User: The target is S-adenosylmethionine decarboxylase proenzyme from Chloroflexota.

Target sequence: MLIVWSTELHLLVDGHSSESNLLKDADKIQDLLDQLPGLIDMVKISKPFVVEYTDGISKIDWGITGFVLIAESHISIHTFPERNYVNIDVFSCKEFDYTNVADKVAGAFRLVEYNVTVLERGIEYLNRSTDDLPVIRQSFNSSENGR

Starting binder sequence: SYEEKIREFARKAKNYFNKFKKTGDKEYFEKFKMYMGLYLGYRSQFGLIPSNDPLVKEQRKILKEAAKI

Predicted starting complex, target first:
């Protein structure tokens, strides 16, 4: 008997902001984590957990780390103000409009140079491919006015 | 290695969550939140710990338990 899995999407948005103060604003990050589950038609299990961190892998890795749980899924945001960089991870147990979500987070952090990567899960059991094969990987640069 | 650091964050998150459960000390819960966040973020960024690793299931269980608090 063939086991059929529903498609699970894993959206990764990572890049650089034009306004680094947004990467230090824990309250704004919490507000975004409160909003994002509704954008993907999911309900939070609890309030977002948001905290300042100073113990990253590199000595210049400090900033805000936050996450919110939604059923069998999660959303996380990790900022690196000294690198002017942010990583956002949206994992959902069902399909969602990842372009809309990517646009929302890019706007929220005023991203000017960033990548959007989408991964599908569950396919590996059917065709025995790698666990995290990308469906989409796109790079964006929003600083061009006629350039 | 980056993988070793990510696994270390996961161990610290578990240890601080357990200390919080035993003592009720909110400082341990703050440490738990920080190291869980670091684990999630760096694992997401580097992808070095696959989804079928027992660590991933263990951390998911801890997260679900913490959400009840």
């Amino acid at each position: 008997m063939l086991i059929v899995w529903s498609t699970e999407l894993h959206l990764l948005v990572d890049g650089h902001s034009s306004e680094s103060n947004l990467l230090k604003d824990a309250d704004k990050i919490q507000d975004l984590l409160d909003q994002l589950p509704g954008l993907i038609d999911m309900v939070k299990i609890s309030k977002p957990f948001v905290v300042e961190y100073t113990d990253g892998i590199s000595k210049i890795d400090w900033g805000i780390t936050g996450f919110v749980l939604i059923a069998e899924s999660h959303i996380s945001i990790h900022t690196f103000p000294e690198r002017n960089y942010v990583n956002i991870d949206v994992f959902s147990c069902k399909e969602f409009d990842y372009t809309n979500v990517a646009d929302k987070v890019a706007g929220a952090f005023r991203l000017v140079e960033y990548n959007v990567t989408v991964l599908e899960r569950g396919i590996e059991y059917l065709n025995r491919s790698t666990d995290d094969l990308p469906v989409i990987r796109q790079s964006f640069n929003s600083s061009e006015n006629g350039r | 290695s980056y993988e070793e650091k990510i696994r270390e964050f996961a161990r610290k998150a578990k240890n601080y969550f357990n200390k919080f459960k035993k003592t009720g000390d909110k400082e341990y819960f703050e440490k738990f939140k920080m190291y869980m966040g670091l684990y999630l973020g760096y694992r997401s960024q580097f992808g070095l710990i696959p989804s079928n690793d027992p660590l991933v299931k263990e951390q998911r269980k801890i997260l679900k338990e913490a959400a009840k608090i």

Advisor: All structures and binding effects here are computed, not measured, and may be mistaken.

User: Predict the consequence of R43M/A66P for target engagement.

Advisor: Far weaker predicted engagement. In the starting binder, Arg43 on helix 2 has no lasting target contact, and Ala66 on helix 3 only grazes the target's Phe49. The variant cannot be placed reliably on the target. Proline may disrupt helix 3, but the two changes are not separated. The starting binder remains the parent sequence.

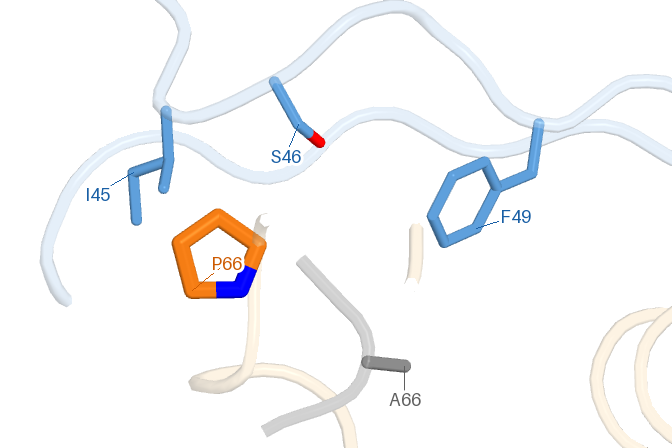
A66P overlaid on the earlier pose near target Ile45, Ser46 and Phe49, with the old side chain gray, the new one orange and target residues blue. These views use one predicted model apiece and draw its polar contacts as dashes; the description keeps to bonds found in a majority of the models.

User: K5R: keep or toss, binding-wise?

Advisor: Either; predicted binding is about the same. Lys5 on the binder's helix 1 rests against target Ile57. Arginine preserves that contact and adds hydrogen bonds to the backbone of target Gly56 and Ile57, perhaps too exposed to water to gain much. The parent sequence retains lysine.

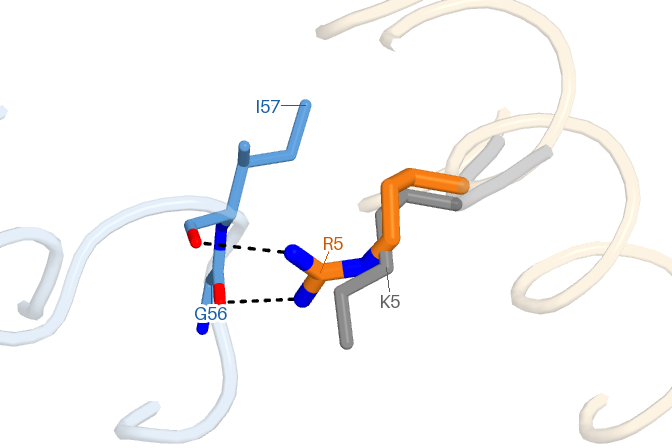
K5R beside target Gly56 and Ile57.

User: Relative to the parent sequence, is A66E/A67Q a tighter or a looser binder?

Advisor: Much looser in the prediction, so it is dropped. Binder Ala66 lies at the edge of target Phe49, and binder Ala67 nestles against target Ile45 and Leu69. With the longer, polar side chains, no dependable pose emerges. They may crowd this nonpolar patch, though either could be responsible.

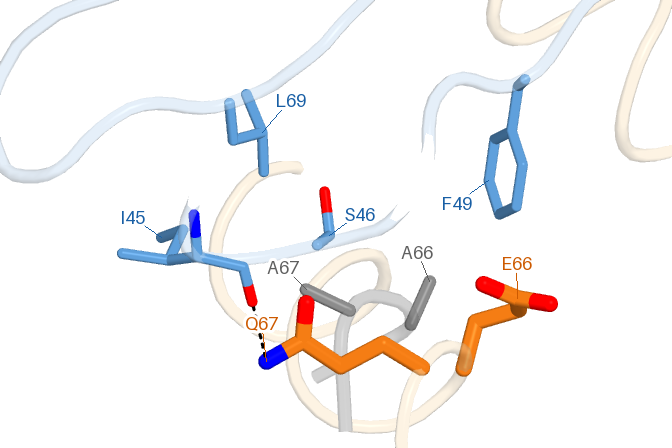
A66E/A67Q with target Ile45, Ser46, Phe49 and Leu69.

User: My colleague thinks K33R/S44N binds more poorly than the parent sequence. Is that true?

Advisor: Yes, it is predicted to bind far more poorly, and is discarded. On the binder's helix 2, Lys33 lies across target Phe49 and Val51, while Ser44 hydrogen-bonds to target Asp89. Both replacements are bulkier and may fit badly, but the variant's placement is too uncertain to say which matters.

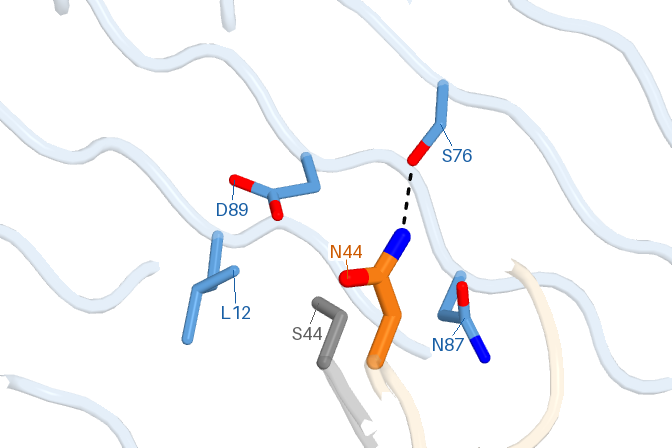
S44N among target Leu12, Ser76, Asn87 and Asp89.

User: Is A66Q predicted to be the better binder here?

Advisor: No, predicted far worse, with no trustworthy pose. This step isolates binder position 66, where alanine scarcely reaches target Phe49. Since the variants with proline, glutamate and glutamine all fare badly, I infer that this spot needs a small, helix-friendly residue. Ala66 stays.

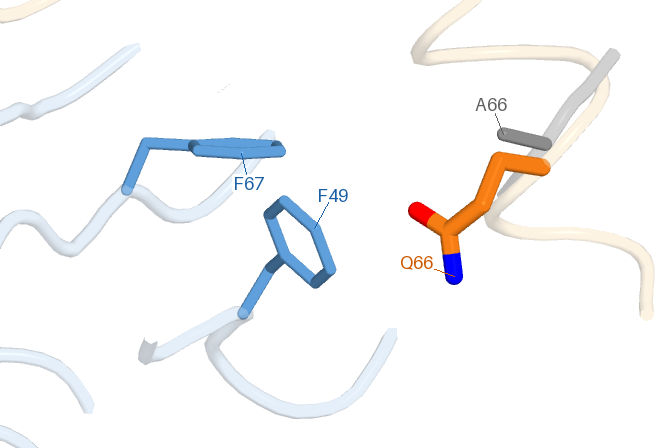
A66Q near target Phe49 and Phe67.

User: What does L63F do to target engagement?

Advisor: It is predicted to weaken it greatly. Leu63 on the binder's helix 3 sits against target Phe67 and Leu69. Phenylalanine is also hydrophobic, yet the variant finds no convincing pose, suggesting that a broad, rigid ring does not fit where leucine does. Leu63 stays.

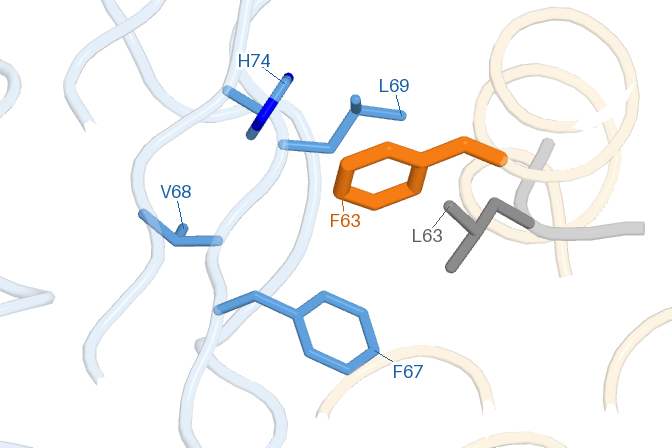
L63F with target Phe67, Val68, Leu69 and His74.

User: Keep or toss K33L/R43G?

Advisor: Toss; predicted binding worsens. Binder Lys33 touches target Phe49 and Val51, whereas leucine touches Phe49 and Phe67. Binder position 43 has no stable contact before or after. The pose shifts, costing binder Gly41 its backbone hydrogen bond to target His78 and bringing binder Arg60 near the like-charged target Arg121. Glycine may also loosen helix 2, so the loss cannot be pinned on one change.

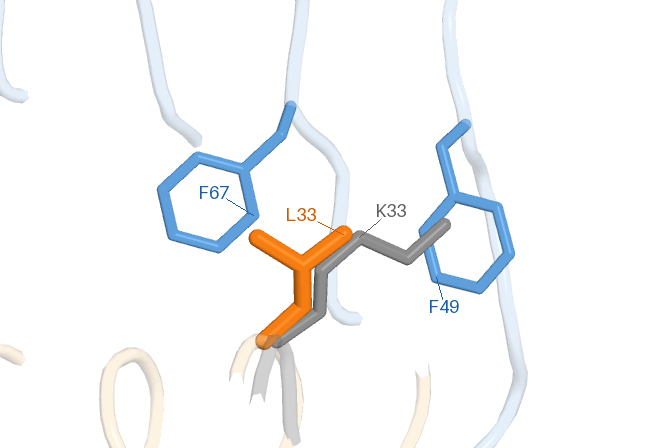
K33L near target Phe49 and Phe67, with the old binder overlaid on the new pose.

User: Is G37Y/P50K tighter or looser than the parent sequence?

Advisor: Far looser, as modelled, and it is not carried forward. Gly37 lets the binder's helix 2 approach closely enough for backbone hydrogen bonds to target Thr65 and His78. Binder Pro50, in a loop, just brushes target Asp131. The variant has no reliable pose. Tyrosine probably lacks room, although the loop change could contribute.

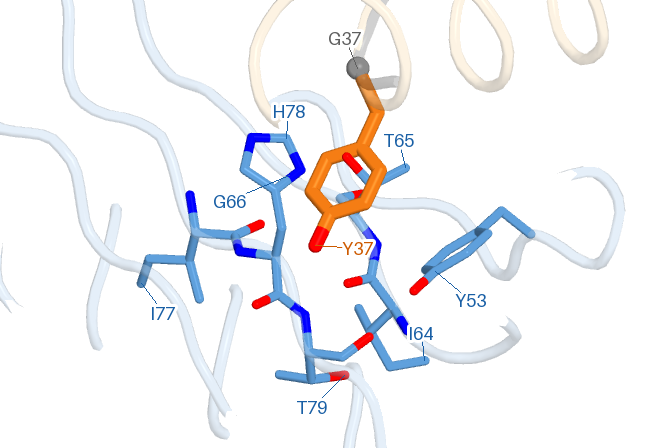
G37Y overlaid on the earlier pose, with target Tyr53, Ile64, Thr65, Gly66, Ile77, His78 and Thr79.

User: My colleague expects E30S/R60M to bind more poorly. What is your opinion?

Advisor: The prediction agrees with your colleague, so the parent sequence stands. Binder position 30 only skims target Val51 with either residue. Arg60 on the binder's helix 3 hydrogen-bonds to the backbone of target Glu72, which methionine's side chain cannot do; it merely grazes target His74. The bond from binder Gly41 to target His78 also disappears. These losses are a plausible cause, but neither change is tested alone.

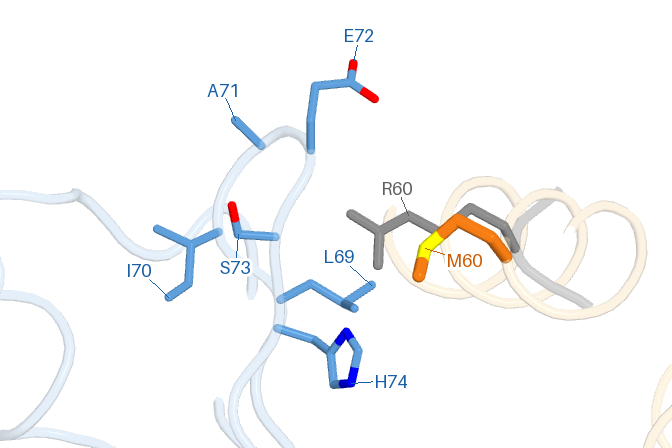
R60M beside the target stretch from Leu69 to His74.

User: Is Y2F/L63N predicted to be the better binder?

Advisor: No, predicted far worse, and it is set aside. Binder Tyr2 leans on target Ile57, and binder Leu63 on target Phe67 and Leu69. The variant has no credible pose. Phenylalanine preserves the ring at position 2, so I suspect the short, polar asparagine on a greasy surface, though the pair leaves that unproven.

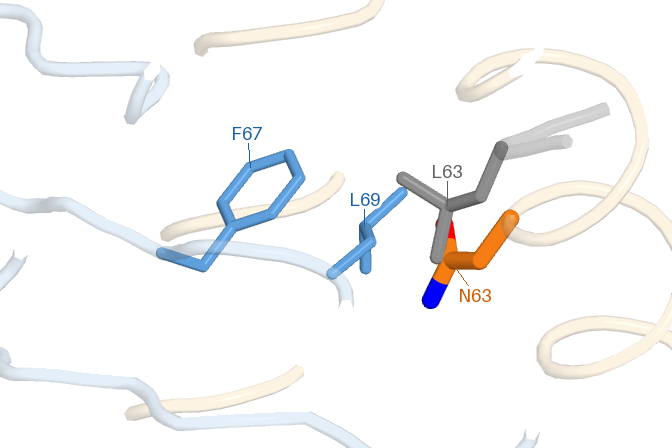
L63N facing target Phe67 and Leu69.

User: Predict how Q45R affects target engagement.

Advisor: Stronger engagement is predicted. Gln45 on the binder's helix 2 hardly reaches target Phe80 and Tyr85. Arginine lies against target Leu12 and Asn87, forms salt bridges with Asp14 and Asp89, and hydrogen-bonds to the Ile88 backbone. Its length and positive charge appear well matched to these acidic strands. Binder Ser44 also gains contacts with target Phe91 and Arg121, while binder Gly37 and Gly41 lose backbone bonds to target Thr65 and His78, respectively. Q45R joins the parent sequence.

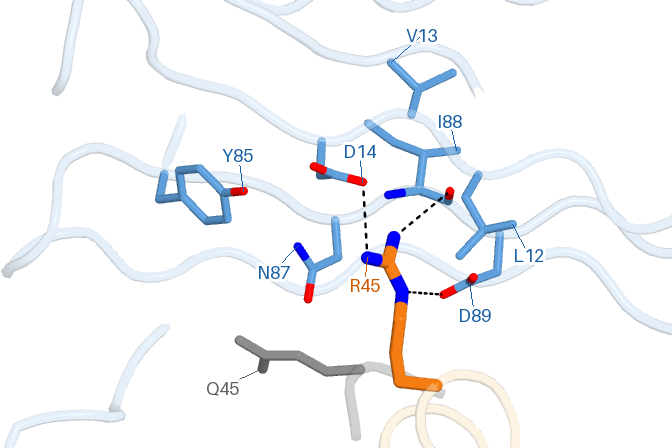
Q45R with target Leu12, Val13, Asp14, Tyr85, Asn87, Ile88 and Asp89.

User: E27K: keep or toss?

Advisor: Either; computed binding is essentially unaffected. Position 27 on the binder's helix 2 makes no persistent target contact with either charge, and contacts elsewhere shuffle only a little. The parent sequence keeps Glu27.

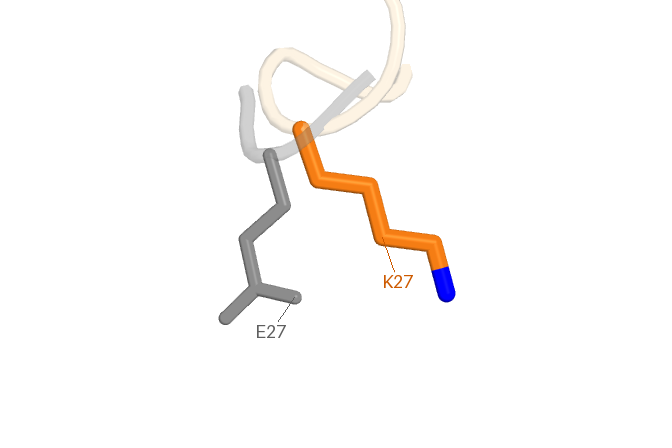
E27K, with no target residue close enough to draw.

User: Compared with the parent sequence, is K5R/F9Y tighter or looser?

Advisor: Predicted tighter. Binder Lys5 and Phe9, on helix 1, both rest on target Ile57. Arg5 keeps that contact, forms a salt bridge with target Asp55, and hydrogen-bonds to the Asp55 and Gly56 backbone. Tyr9 bonds to the backbone of target Asp55 and Ile57, and binder Lys12 now pairs with Asp55 too. This acidic loop seems to favor positive charges and hydrogen-bond donors. K5R alone made little difference in an earlier parent sequence, hinting at tyrosine or the combination, but F9Y is not isolated. Both changes are carried forward.

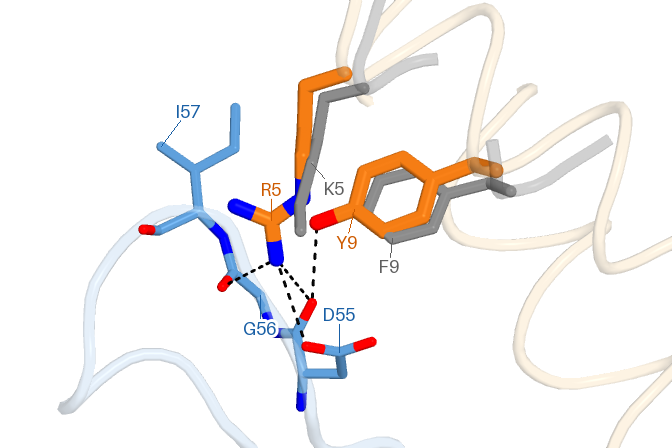
K5R/F9Y at target Asp55, Gly56 and Ile57.

User: My colleague thinks E27K binds more poorly than this updated parent sequence. Is that so?

Advisor: No, predicted binding is comparable. Neither glutamate nor lysine at binder position 27 engages the target steadily, which probably explains why reversing the charge again matters so little. Glu27 remains.

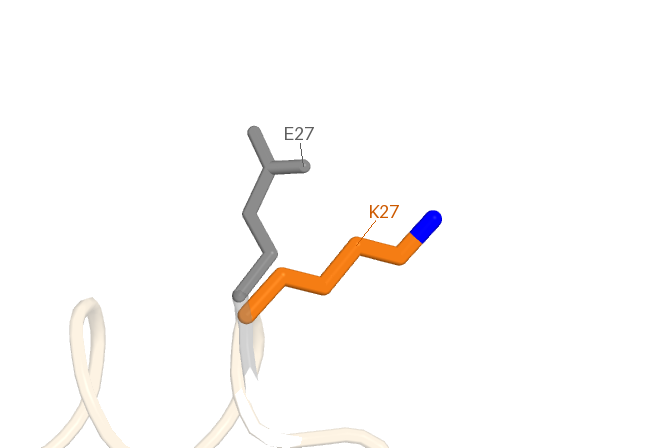
E27K, with no target residue within drawing range.

User: Is F32W/L48A predicted to be the better binder?

Advisor: Yes, predicted better. Phe32 on the binder's helix 2 has no consistent target contact, but tryptophan's larger ring system reaches target Phe49 and Phe67. Binder loop position 48 has no stable contact as leucine or alanine. Binder Lys33 also gains a hydrogen bond to the target's Val50 backbone. The new aromatic packing is the likelier explanation, though L48A may contribute. Both enter the parent sequence.

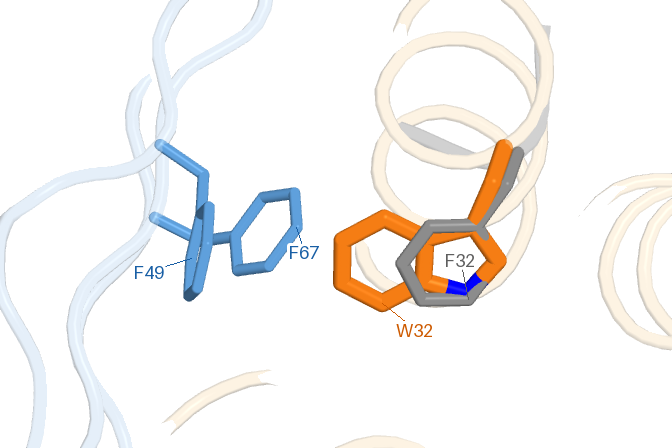
F32W next to target Phe49 and Phe67.

User: What is the consequence of P50F for target engagement?

Advisor: Little or no predicted change. Pro50 in the binder's loop has no lasting contact in this parent sequence, while phenylalanine lies against target Glu124 and Arg128. These charged neighbors may offer a ring little hydrophobic burial. Pro50 is retained.

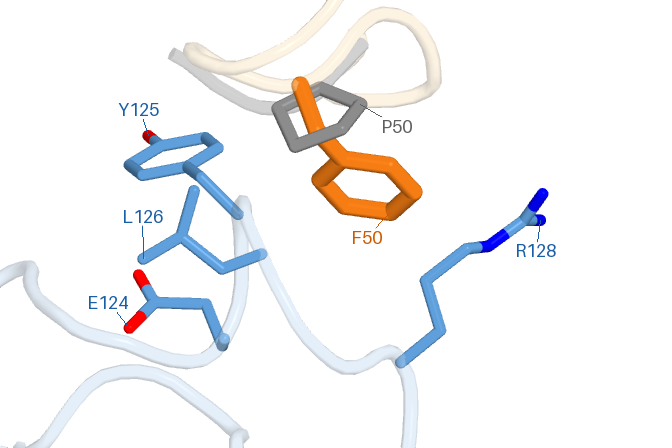
P50F with target Glu124, Tyr125, Leu126 and Arg128.

User: W32Y: keep or toss?

Advisor: Toss; predicted binding worsens sharply. Binder Trp32 packs against target Phe49 and Phe67, whereas tyrosine, like the original phenylalanine, makes no steady contact. Farther away, binder Tyr2 loses target Ile57, and binder Arg5 loses its backbone bonds to target Asp55 and Gly56. A single ring seems too small to span the gap, and that may unsettle the wider interface.

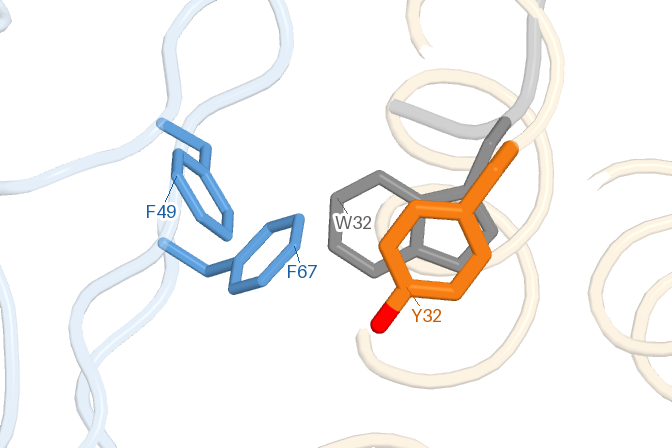
W32Y near target Phe49 and Phe67.

User: Is L63E tighter or looser than the parent sequence?

Advisor: Predicted to be far looser, so it is dropped. Binder Leu63 contacts target Phe67 and Leu69, but glutamate keeps only Leu69. Binder Lys64 also loses its salt bridge to target Glu72. Burying a charge here is probably costly. Together with the phenylalanine and asparagine variants, this suggests the site needs both leucine's shape and its nonpolar character.

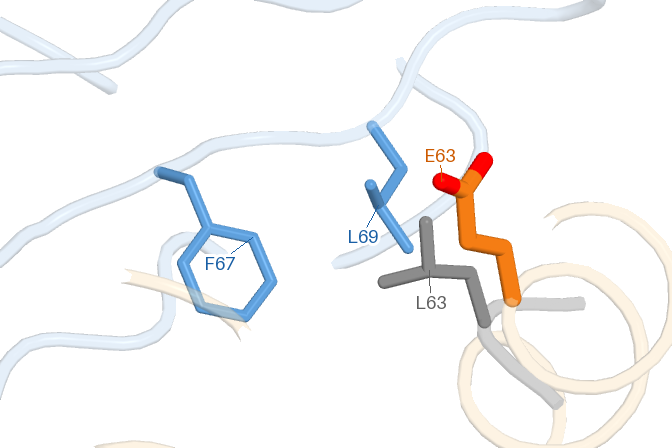
L63E against target Phe67 and Leu69.

User: Which design is best overall, and what does this target want from a binder?

Advisor: The best carries K5R/F9Y/F32W/Q45R/L48A. It has a confidently modelled interface and is predicted to bind far better than the starting binder.

Final sequence: SYEERIREYARKAKNYFNKFKKTGDKEYFEKWKMYMGLYLGYRSRFGAIPSNDPLVKEQRKILKEAAKI

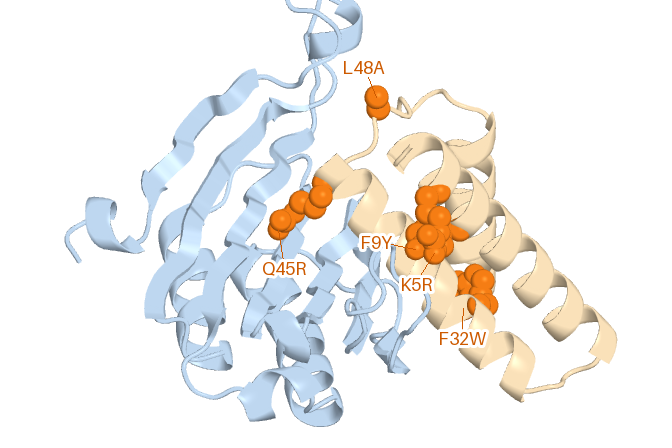
The final complex, with the target pale blue, the binder pale orange and side chains that differ from the start as orange spheres.

The predictions favor closely fitted nonpolar side chains over the target's Phe49, Phe67 and Leu69: tryptophan at binder position 32 and leucine at 63, supported by Phe29, Met36 and Leu40. They favor alanine at binder position 66, and probably small residues at 37 and 67, although those were changed only in pairs.

Around that patch, they favor positive charges and hydrogen-bond donors. Binder Arg45 meets target Asp14 and Asp89, with binder Ser44 alongside. Binder Arg5, Tyr9 and Lys12 engage the target loop from Asp55 to Ile57, and binder Arg60 and Lys64 pair with target Glu72.

They disfavor a smaller ring at binder position 32, aromatic or polar residues at 63, and added bulk where the helices approach the target closely. Reversing the charge at binder position 27 or adding a ring at 50 brings no predicted benefit.